# Minibinder variants against coatomer subunit delta

The target is the MHD domain of human coatomer subunit delta.

Target sequence: MESVHMKIEEKITLTCGRDGGLQNMELHGMIMLRISDDKYGRIRLHVENEDKKGVQLQTHPNVDKKLFTAESLIGLKNPEKSFPVNSDVGVLKWRLQTTEESFIPLTINCWPSESGNGCDVNIEYELQEDNLELNDVVITIPLPSGVGAPVIGEIDGEYRHDSRRNTLEWCLPVIDAKNKSGSLEFSIAGQPNDFFPVQVSFVSKKNYCNIQVTKVTQVDGNSPVRFSTETTFLVDKYEIL

Starting binder and first template: ETFEEVAEKIAEWYADGPAKAFRLVYNWVENDPKQFQQLVDFYDLTDEEAEKFKELLEKYKDY

Predicted starting complex, target first:
């Protein structure tokens, strides 16, 4: 970790209907800057923004917004001032809110069907952007109480039945371009409504929006400064109602 | 606009949620008096505002 370090954090909240459709998607991102050597307090961050999703950007109040808009630089309004040292302070935020289904990074469809004395349930995932790598994916399906264990049919990945919580957890260590889609089939006594809401969680080291810091320079003389980055993209809440 | 509302706007750039944000800022300034002065200088706080910010941060020292 370098003396100039940035954390890029994105959180996504999604609510979908069981019959399809995106009711709401919100994404919030932030670049947080940590400087551990006061020699590097007077710097500018060079931002490459390749976002095509239409995010709204907001700079910290002490960042020069005109400099950011004109030159894609994050620098203080007063170039004689320093960023605080030994603290994580946000310098750029972005936000997206949409109901367009094409923006969903990982789609989940769940189809329970009545069959005899119970339900046959089919669940499918599909990764919508090839450049994403989603880790520790867990798709959690509620189960009715008092009916015993689900009978698992075809499955990509692994599962865990939590009999205390009456949930079936479908676990996929990685979803990326190599396994863009997958399915789970199971049977259990119950009714179609028993299997909602479905909950989804994941984490990624690749941010959803194409916003990166590519260079750090000192205010005086534009000399380059070594820096490090740490990126996290995670689910705050993702439900299929 | 109350001072607490101004302070919460400052804090939102440190963490999600004002309680976590104020706790992080408290920890940072507790370590070194120079770090509180950095906060004062960065946000151009008056002496009165700086005292109020200290009082507010003390509420979160145990969170």
């Amino acid at each position: 970790m370098e003396s100039v370090h940035m954390k890029i954090e994105e959180k996504i909240t999604l609510t979908c209907g069981r019959d399809g459709g995106l009711q709401n998607m919100e994404l919030h991102g932030m670049i947080m800057l940590r400087i551990s050597d006061d020699k590097y307090g007077r710097i500018r961050l060079h931002v490459e923004n390749e976002d095509k999703k239409g995010v709204q950007l907001q700079t910290h109040p002490n960042v020069d917004k005109k400099l950011f808009t004109a030159e894609s630089l994050i620098g203080l309004k007063n170039p004689e001032k320093s960023f605080p040292v030994n603290s994580d302070v946000g310098v750029l935020k972005w936000r997206l809110q949409t109901t367009e289904e094409s923006f969903i990074p990982l789609t989940i469809n769940c189809w329970p069907s009545e069959s005899g004395n119970g339900c046959d349930v089919n669940i499918e995932y599909e990764l919508q952007e090839d450049n994403l790598e989603l880790n520790d994916v867990v798709i959690t399906i509620p189960l009715p109480s008092g009916v015993g264990a689900p009978v698992i049919g075809e499955i990509d990945g692994e599962y865990r039945h939590d009999s205390r919580r009456n949930t079936l957890e479908w676990c996929l260590p990685v979803i990326d371009a190599k396994n863009k889609s997958g399915s789970l089939e199971f049977s259990i006594a119950g009714q179609p409504n028993d299997f909602f809401p479905v909950q989804v969680s994941f984490v990624s080291k690749k941010n959803y929006c194409n916003i990166q810091v590519t260079k750090v320079t000192q205010v005086d003389g534009n000399s380059p400064v070594r820096f490090s980055t740490e990126t996290t993209f995670l689910v705050d809440k993702y439900e299929i109602l | 606009e109350t001072f607490e509302e101004v302070a919460e706007k400052i804090a939102e750039w440190y963490a999600d949620g004002p309680a976590k944000a104020f706790r992080l800022v408290y920890n940072w300034v507790e370590n070194d008096p120079k770090q509180f002065q950095q906060l004062v200088d960065f946000y151009d706080l008056t002496d009165e505002e700086a005292e109020k910010f200290k009082e507010l941060l003390e509420k979160y020292k145990d969170y």

All structures here are predictions, and every change in binding is a model's estimate rather than a measurement.

## 1. Trp28Leu

Problem: What does Trp28Leu do in the binder's second helix?

Solution: Predicted binding is probably weaker. Tryptophan lies against target Pro84, Asn86 and Ser87 and hydrogen-bonds to that loop's backbone. Leucine, smaller and with no side-chain donor, loses those bonds and the Pro84 contact, which may explain the result.

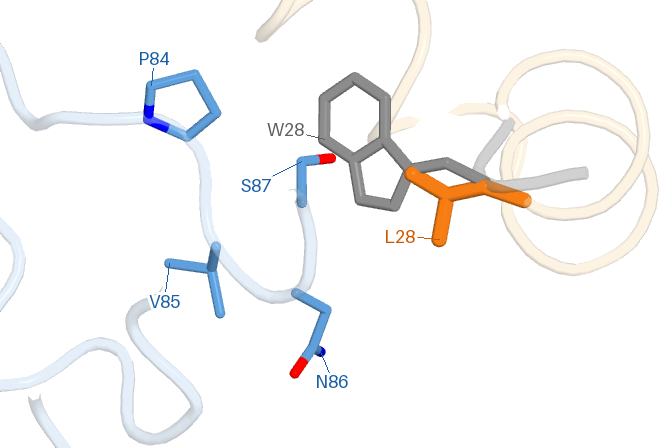
Trp28Leu, with the old side chain gray, the new one orange and target Pro84 to Ser87 blue. Only one of the repeated predictions is pictured each time, with dashes for its possible hydrogen bonds; the text follows the consensus of the predictions, so the two can differ.

## 2. Phe42Val

Problem: How does Phe42Val fare in the third helix?

Solution: It greatly underperforms in silico. Phenylalanine nestles among target His60, Asn62, Leu76, Phe83 and Pro84. Valine is presumably too short to span these loops, and the model cannot place the variant reliably.

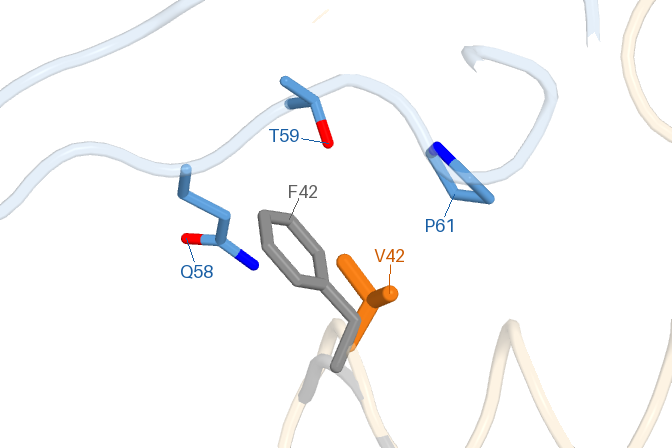
Phe42Val with target Gln58, Thr59 and Pro61.

## 3. Trp13Asn

Problem: What follows from Trp13Asn in the first helix?

Solution: Predicted binding is far weaker. Tryptophan covers target Gln58 to Pro61 and Gly90 to Lys93, with a backbone hydrogen bond to Gly90. Small, polar asparagine probably cannot replace that broad surface, and no dependable complex emerges.

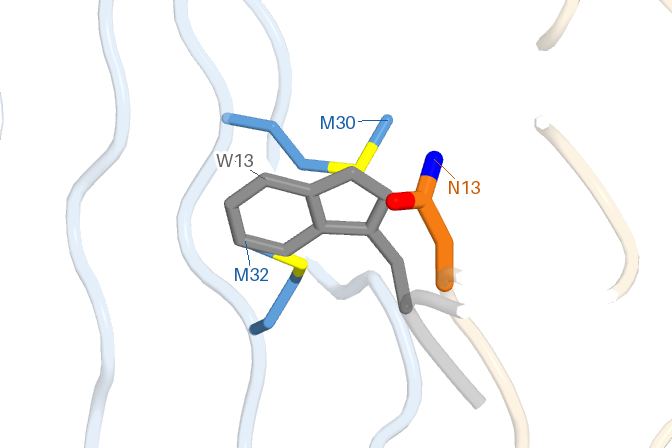
Trp13Asn with target Met30 and Met32.

## 4. Trp13Glu and Asp44Tyr

Problem: What if Trp13Glu accompanies the loop substitution Asp44Tyr?

Solution: The calculation strongly disfavors the pair. It removes both the tryptophan ring and the aspartate's salt bridge to target Lys81, leaving the binder's placement uncertain. The separate costs are unknown.

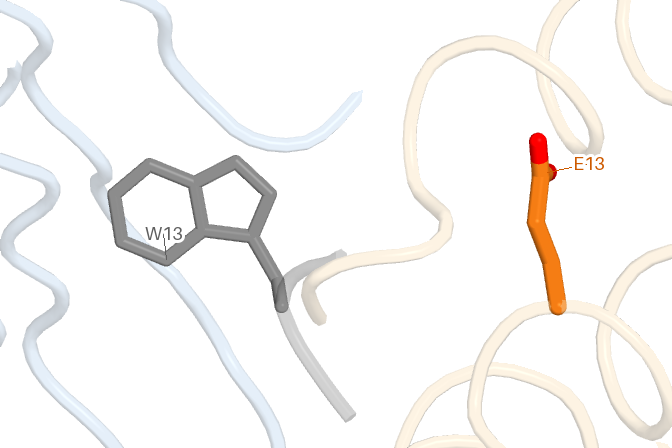
Trp13Glu, with no target residue near enough to draw.

## 5. Tyr14Val

Problem: How does the first helix respond to Tyr14Val?

Solution: The variant probably underperforms in silico. Tyrosine rests on target Val89, whereas valine only grazes target Asp88. The salt bridge from binder Asp16 to target Lys11 also disappears, and such losses may outweigh the contacts gained elsewhere.

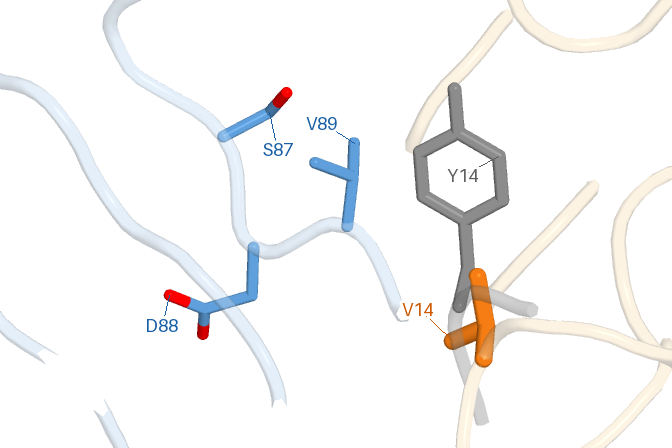
Tyr14Val with target Ser87, Asp88 and Val89.

## 6. Gln38Glu

Problem: What does Gln38Glu do in the third helix?

Solution: Predicted binding is about the same, so the template stays. Glutamine hydrogen-bonds to the backbone of target Val85. With glutamate the binder sits differently, and this residue merely brushes target Gln58 and Pro61. The contacts do not explain the tie.

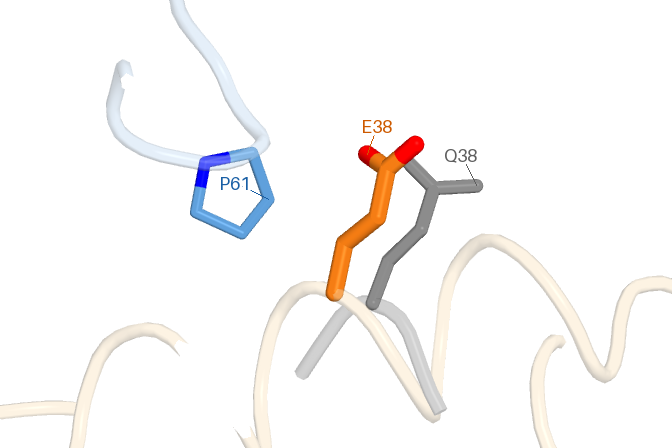
Gln38Glu with target Pro61.

## 7. Tyr14Val and Trp28Gln

Problem: How do Tyr14Val and Trp28Gln fare together?

Solution: Predicted binding is stronger, and this variant becomes the template. Glutamine keeps tryptophan's contact with target Ser87 and hydrogen-bonds to target Asp88 instead of the Val85 and Asn86 backbone. Valine only skims target Met32, while binder Leu39 gains contact with target Pro84. Since Tyr14Val alone is probably disfavored, glutamine is the likelier contributor, perhaps because its amide suits this polar loop.

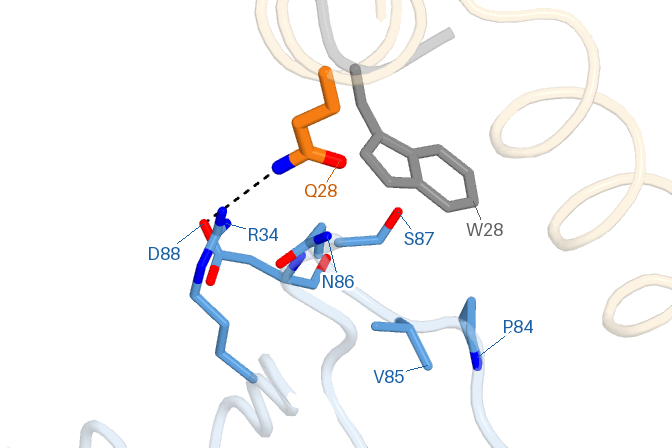
Trp28Gln with target Arg34 and Pro84 to Asp88.

## 8. Trp13Ser and Gln35His

Problem: What happens with Trp13Ser plus Gln35His, a third-helix substitution?

Solution: By the model, this variant is far less likely to bind. The template's tryptophan packing is removed along with the glutamine that hydrogen-bonds to target Val85, Asn86 and Ser87, and no convincing arrangement remains. Variant 3 suggests that losing tryptophan could suffice.

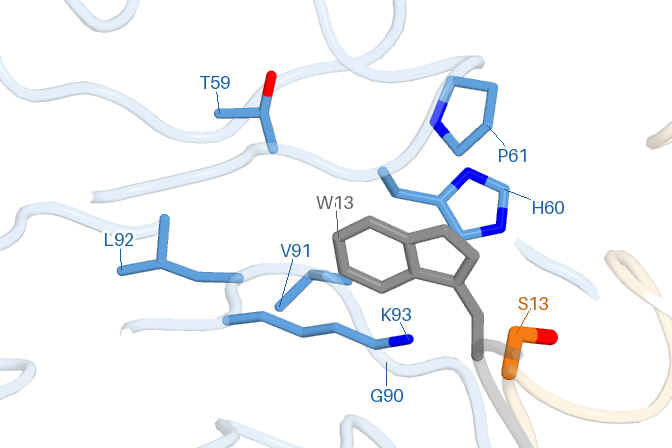
Trp13Ser with target Thr59 to Pro61 and Gly90 to Lys93.

## 9. Leu39Ser

Problem: What is the effect of Leu39Ser in the third helix?

Solution: Predicted binding is much weaker. Leucine leans on target Pro84, and with serine the model finds no trustworthy fit. Losing nonpolar cover for the proline may matter, as might disturbing the binder's own core.

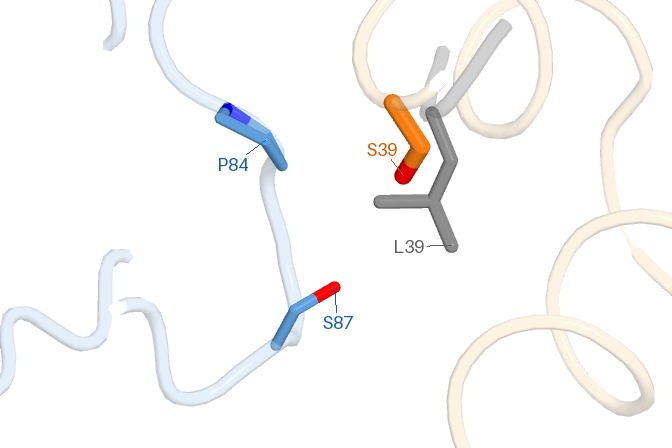
Leu39Ser with target Pro84 and Ser87.

## 10. Gln38Ile

Problem: How does Gln38Ile compare with the template?

Solution: The calculation rates them about level, and glutamine stays. Isoleucine retains contact with target Pro84 but loses the hydrogen bond to the Val85 backbone, suggesting that this bond is dispensable here.

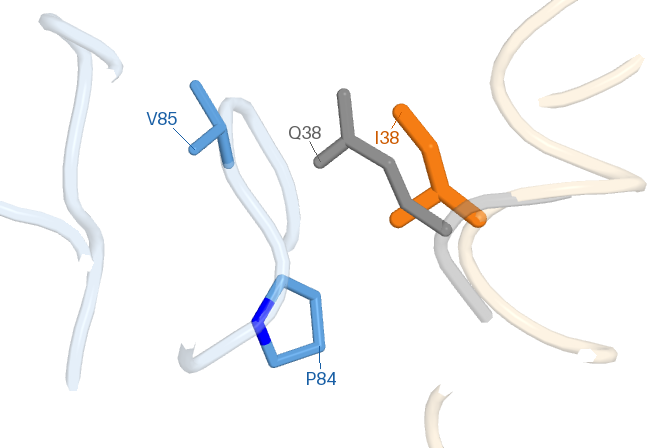
Gln38Ile with target Pro84 and Val85.

## 11. Trp13Thr and Gln35His

Problem: What comes of pairing Trp13Thr with Gln35His?

Solution: The pair underperforms severely in silico, with no reliable binding geometry. Threonine presumably leaves bare much of the target surface around His60 and Val91 that tryptophan covers. Histidine's own effect near target Asn86 remains unresolved.

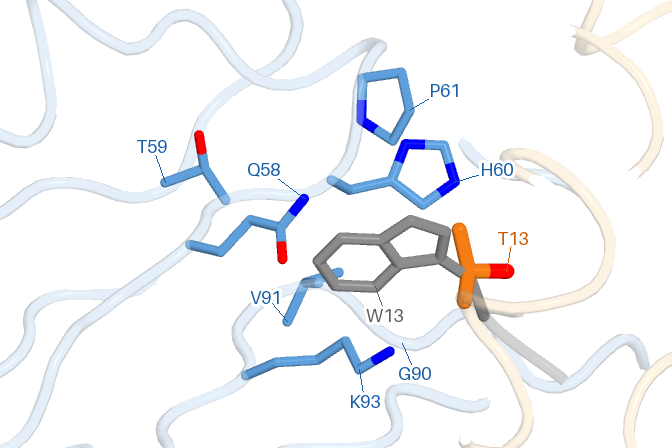
Trp13Thr with target Gln58 to Pro61, Gly90, Val91 and Lys93.

## 12. Gln35Val

Problem: What does Gln35Val do alone?

Solution: The calculation favors it, and it joins the template. Valine gives up glutamine's hydrogen bonds to target Val85, Asn86 and Ser87 but still rests against Asn86, which gains a hydrogen bond from binder Asp32. The compact side chain may give that aspartate room to approach.

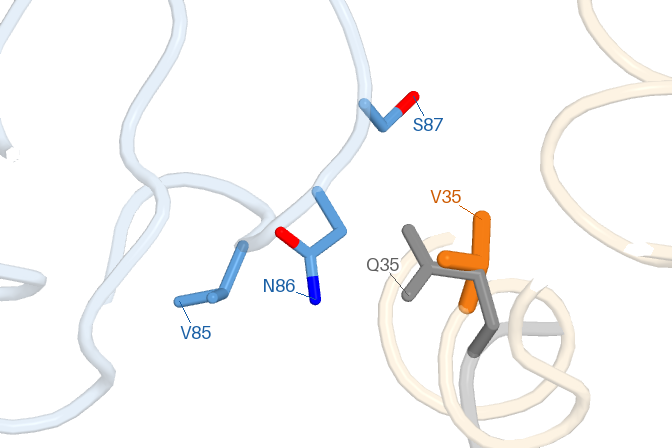
Gln35Val with target Val85, Asn86 and Ser87.

## 13. Phe42Tyr and Tyr43Ser

Problem: How does the third helix take Phe42Tyr with Tyr43Ser?

Solution: Predicted binding is far weaker, and the docking becomes uncertain. The added hydroxyl may fit poorly where phenylalanine meets target Leu76 and Phe83. Serine also removes a ring lightly touching target His60, Asn62 and Val89, so neither substitution can be singled out.

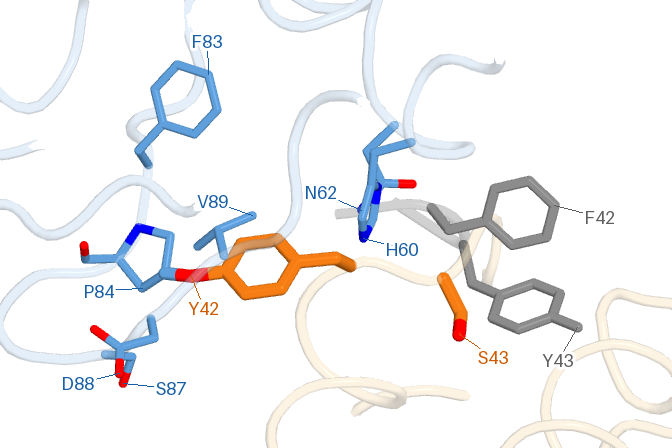
Phe42Tyr and Tyr43Ser with target residues including His60, Asn62, Phe83 and Pro84.

## 14. Gln28His

Problem: What does Gln28His bring to the second helix?

Solution: The variant is less likely to bind, by the model. Histidine keeps glutamine's packing and hydrogen bond with target Ser87 and adds contact with Asp88, so the contacts leave the decline unexplained.

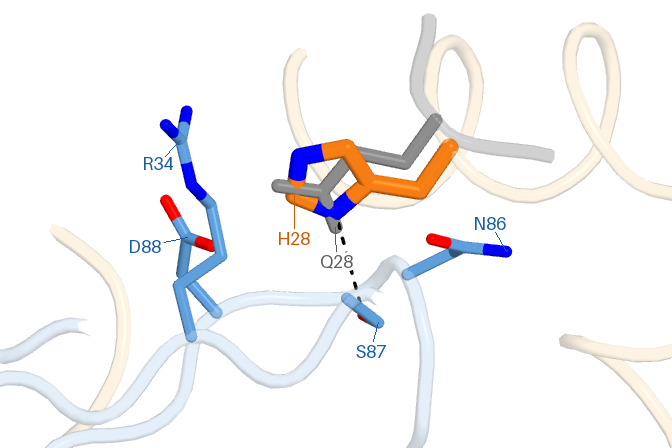
Gln28His with target Arg34 and Asn86 to Asp88.

## 15. Lys9Val

Problem: How does Lys9Val fare in the first helix?

Solution: It slightly outperforms the template in silico and is carried forward. Both side chains touch target Pro61. A short, uncharged one may suit the proline's nonpolar ring a little better than flexible lysine does.

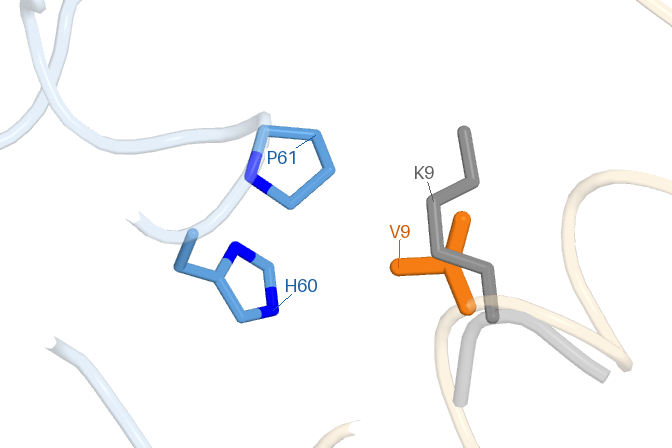
Lys9Val with target His60 and Pro61.

## 16. Phe42Ser and Asp44Glu

Problem: What results from Phe42Ser with Asp44Glu?

Solution: The calculation heavily disfavors the variant and yields no credible complex. Glutamate retains the charge that pairs with target Lys81, whereas serine removes the ring lying between the target's loops. Variant 2 makes the ring the likelier cause, though neither substitution is tested alone.

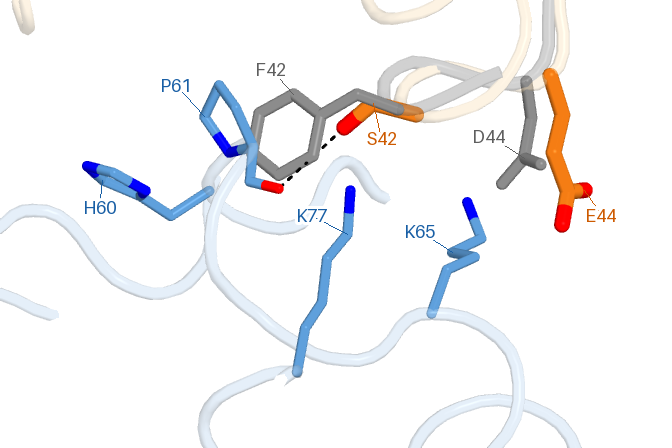
Phe42Ser and Asp44Glu with target His60, Pro61, Lys65 and Lys77.

## 17. Gln38Glu

Problem: What does Gln38Glu do on the current template?

Solution: Predicted binding is far weaker, with no well-defined placement. Glutamine touches target Val85 and hydrogen-bonds to its backbone. A negative charge may be unwelcome there, since neutral isoleucine is tolerated. In variant 6 the binder perhaps escapes that cost by sitting differently.

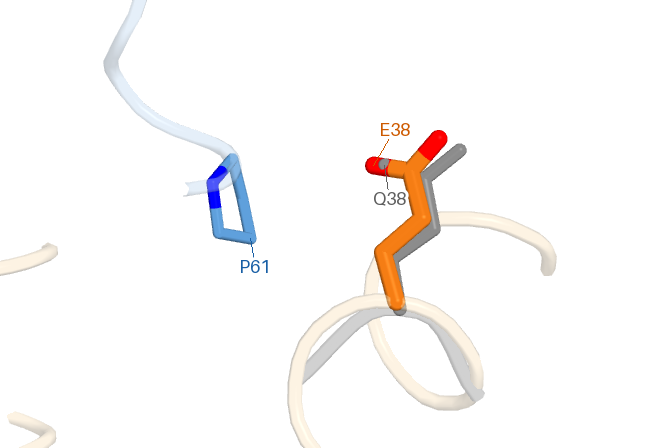
Gln38Glu with target Pro61.

## 18. Tyr63Phe

Problem: What is the effect of Tyr63Phe at the binder's C-terminus?

Solution: Predicted binding is essentially unchanged, and tyrosine stays. Neither residue makes lasting contact with the target, so the hydroxyl probably matters little.

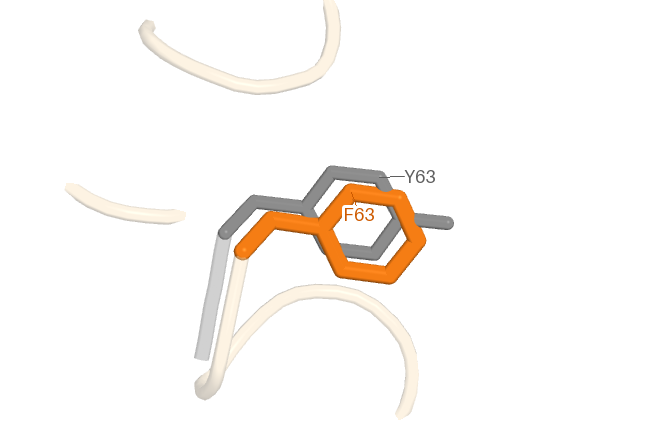
Tyr63Phe, with no target residue near enough to draw.

## What the predictions favor

The best design carries Lys9Val, Tyr14Val, Trp28Gln and Gln35Val. Its interface is confidently modelled, and its predicted binding is far stronger than the starting binder's.

Final sequence: ETFEEVAEVIAEWVADGPAKAFRLVYNQVENDPKVFQQLVDFYDLTDEEAEKFKELLEKYKDY

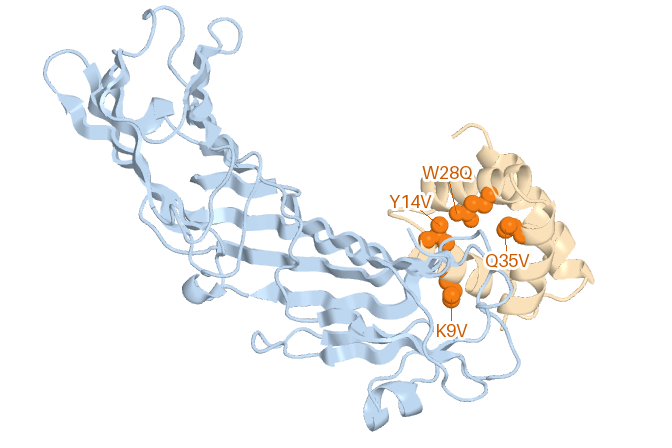
The final complex, with the target pale blue, the binder pale orange and side chains differing from the start as orange spheres.

The predictions favor two aromatic anchors on the binder: Trp13 across the target's Gln58 to Pro61 and Gly90 to Lys93 segments, and Phe42 among its loops. Binder Leu39 supports them against target Pro84. Around these, the model prefers glutamine at binder position 28, valine at 35 and, slightly, valine at 9, with neutral glutamine or isoleucine at 38. Binder Glu12, Asp16 and Asp44 form salt bridges with target Lys93, Lys11 and Lys81 respectively, though no variant isolates their value.

The calculations argue against shrinking either anchor, and against serine at binder position 39, glutamate at 38 in the final setting, and histidine or probably leucine at 28.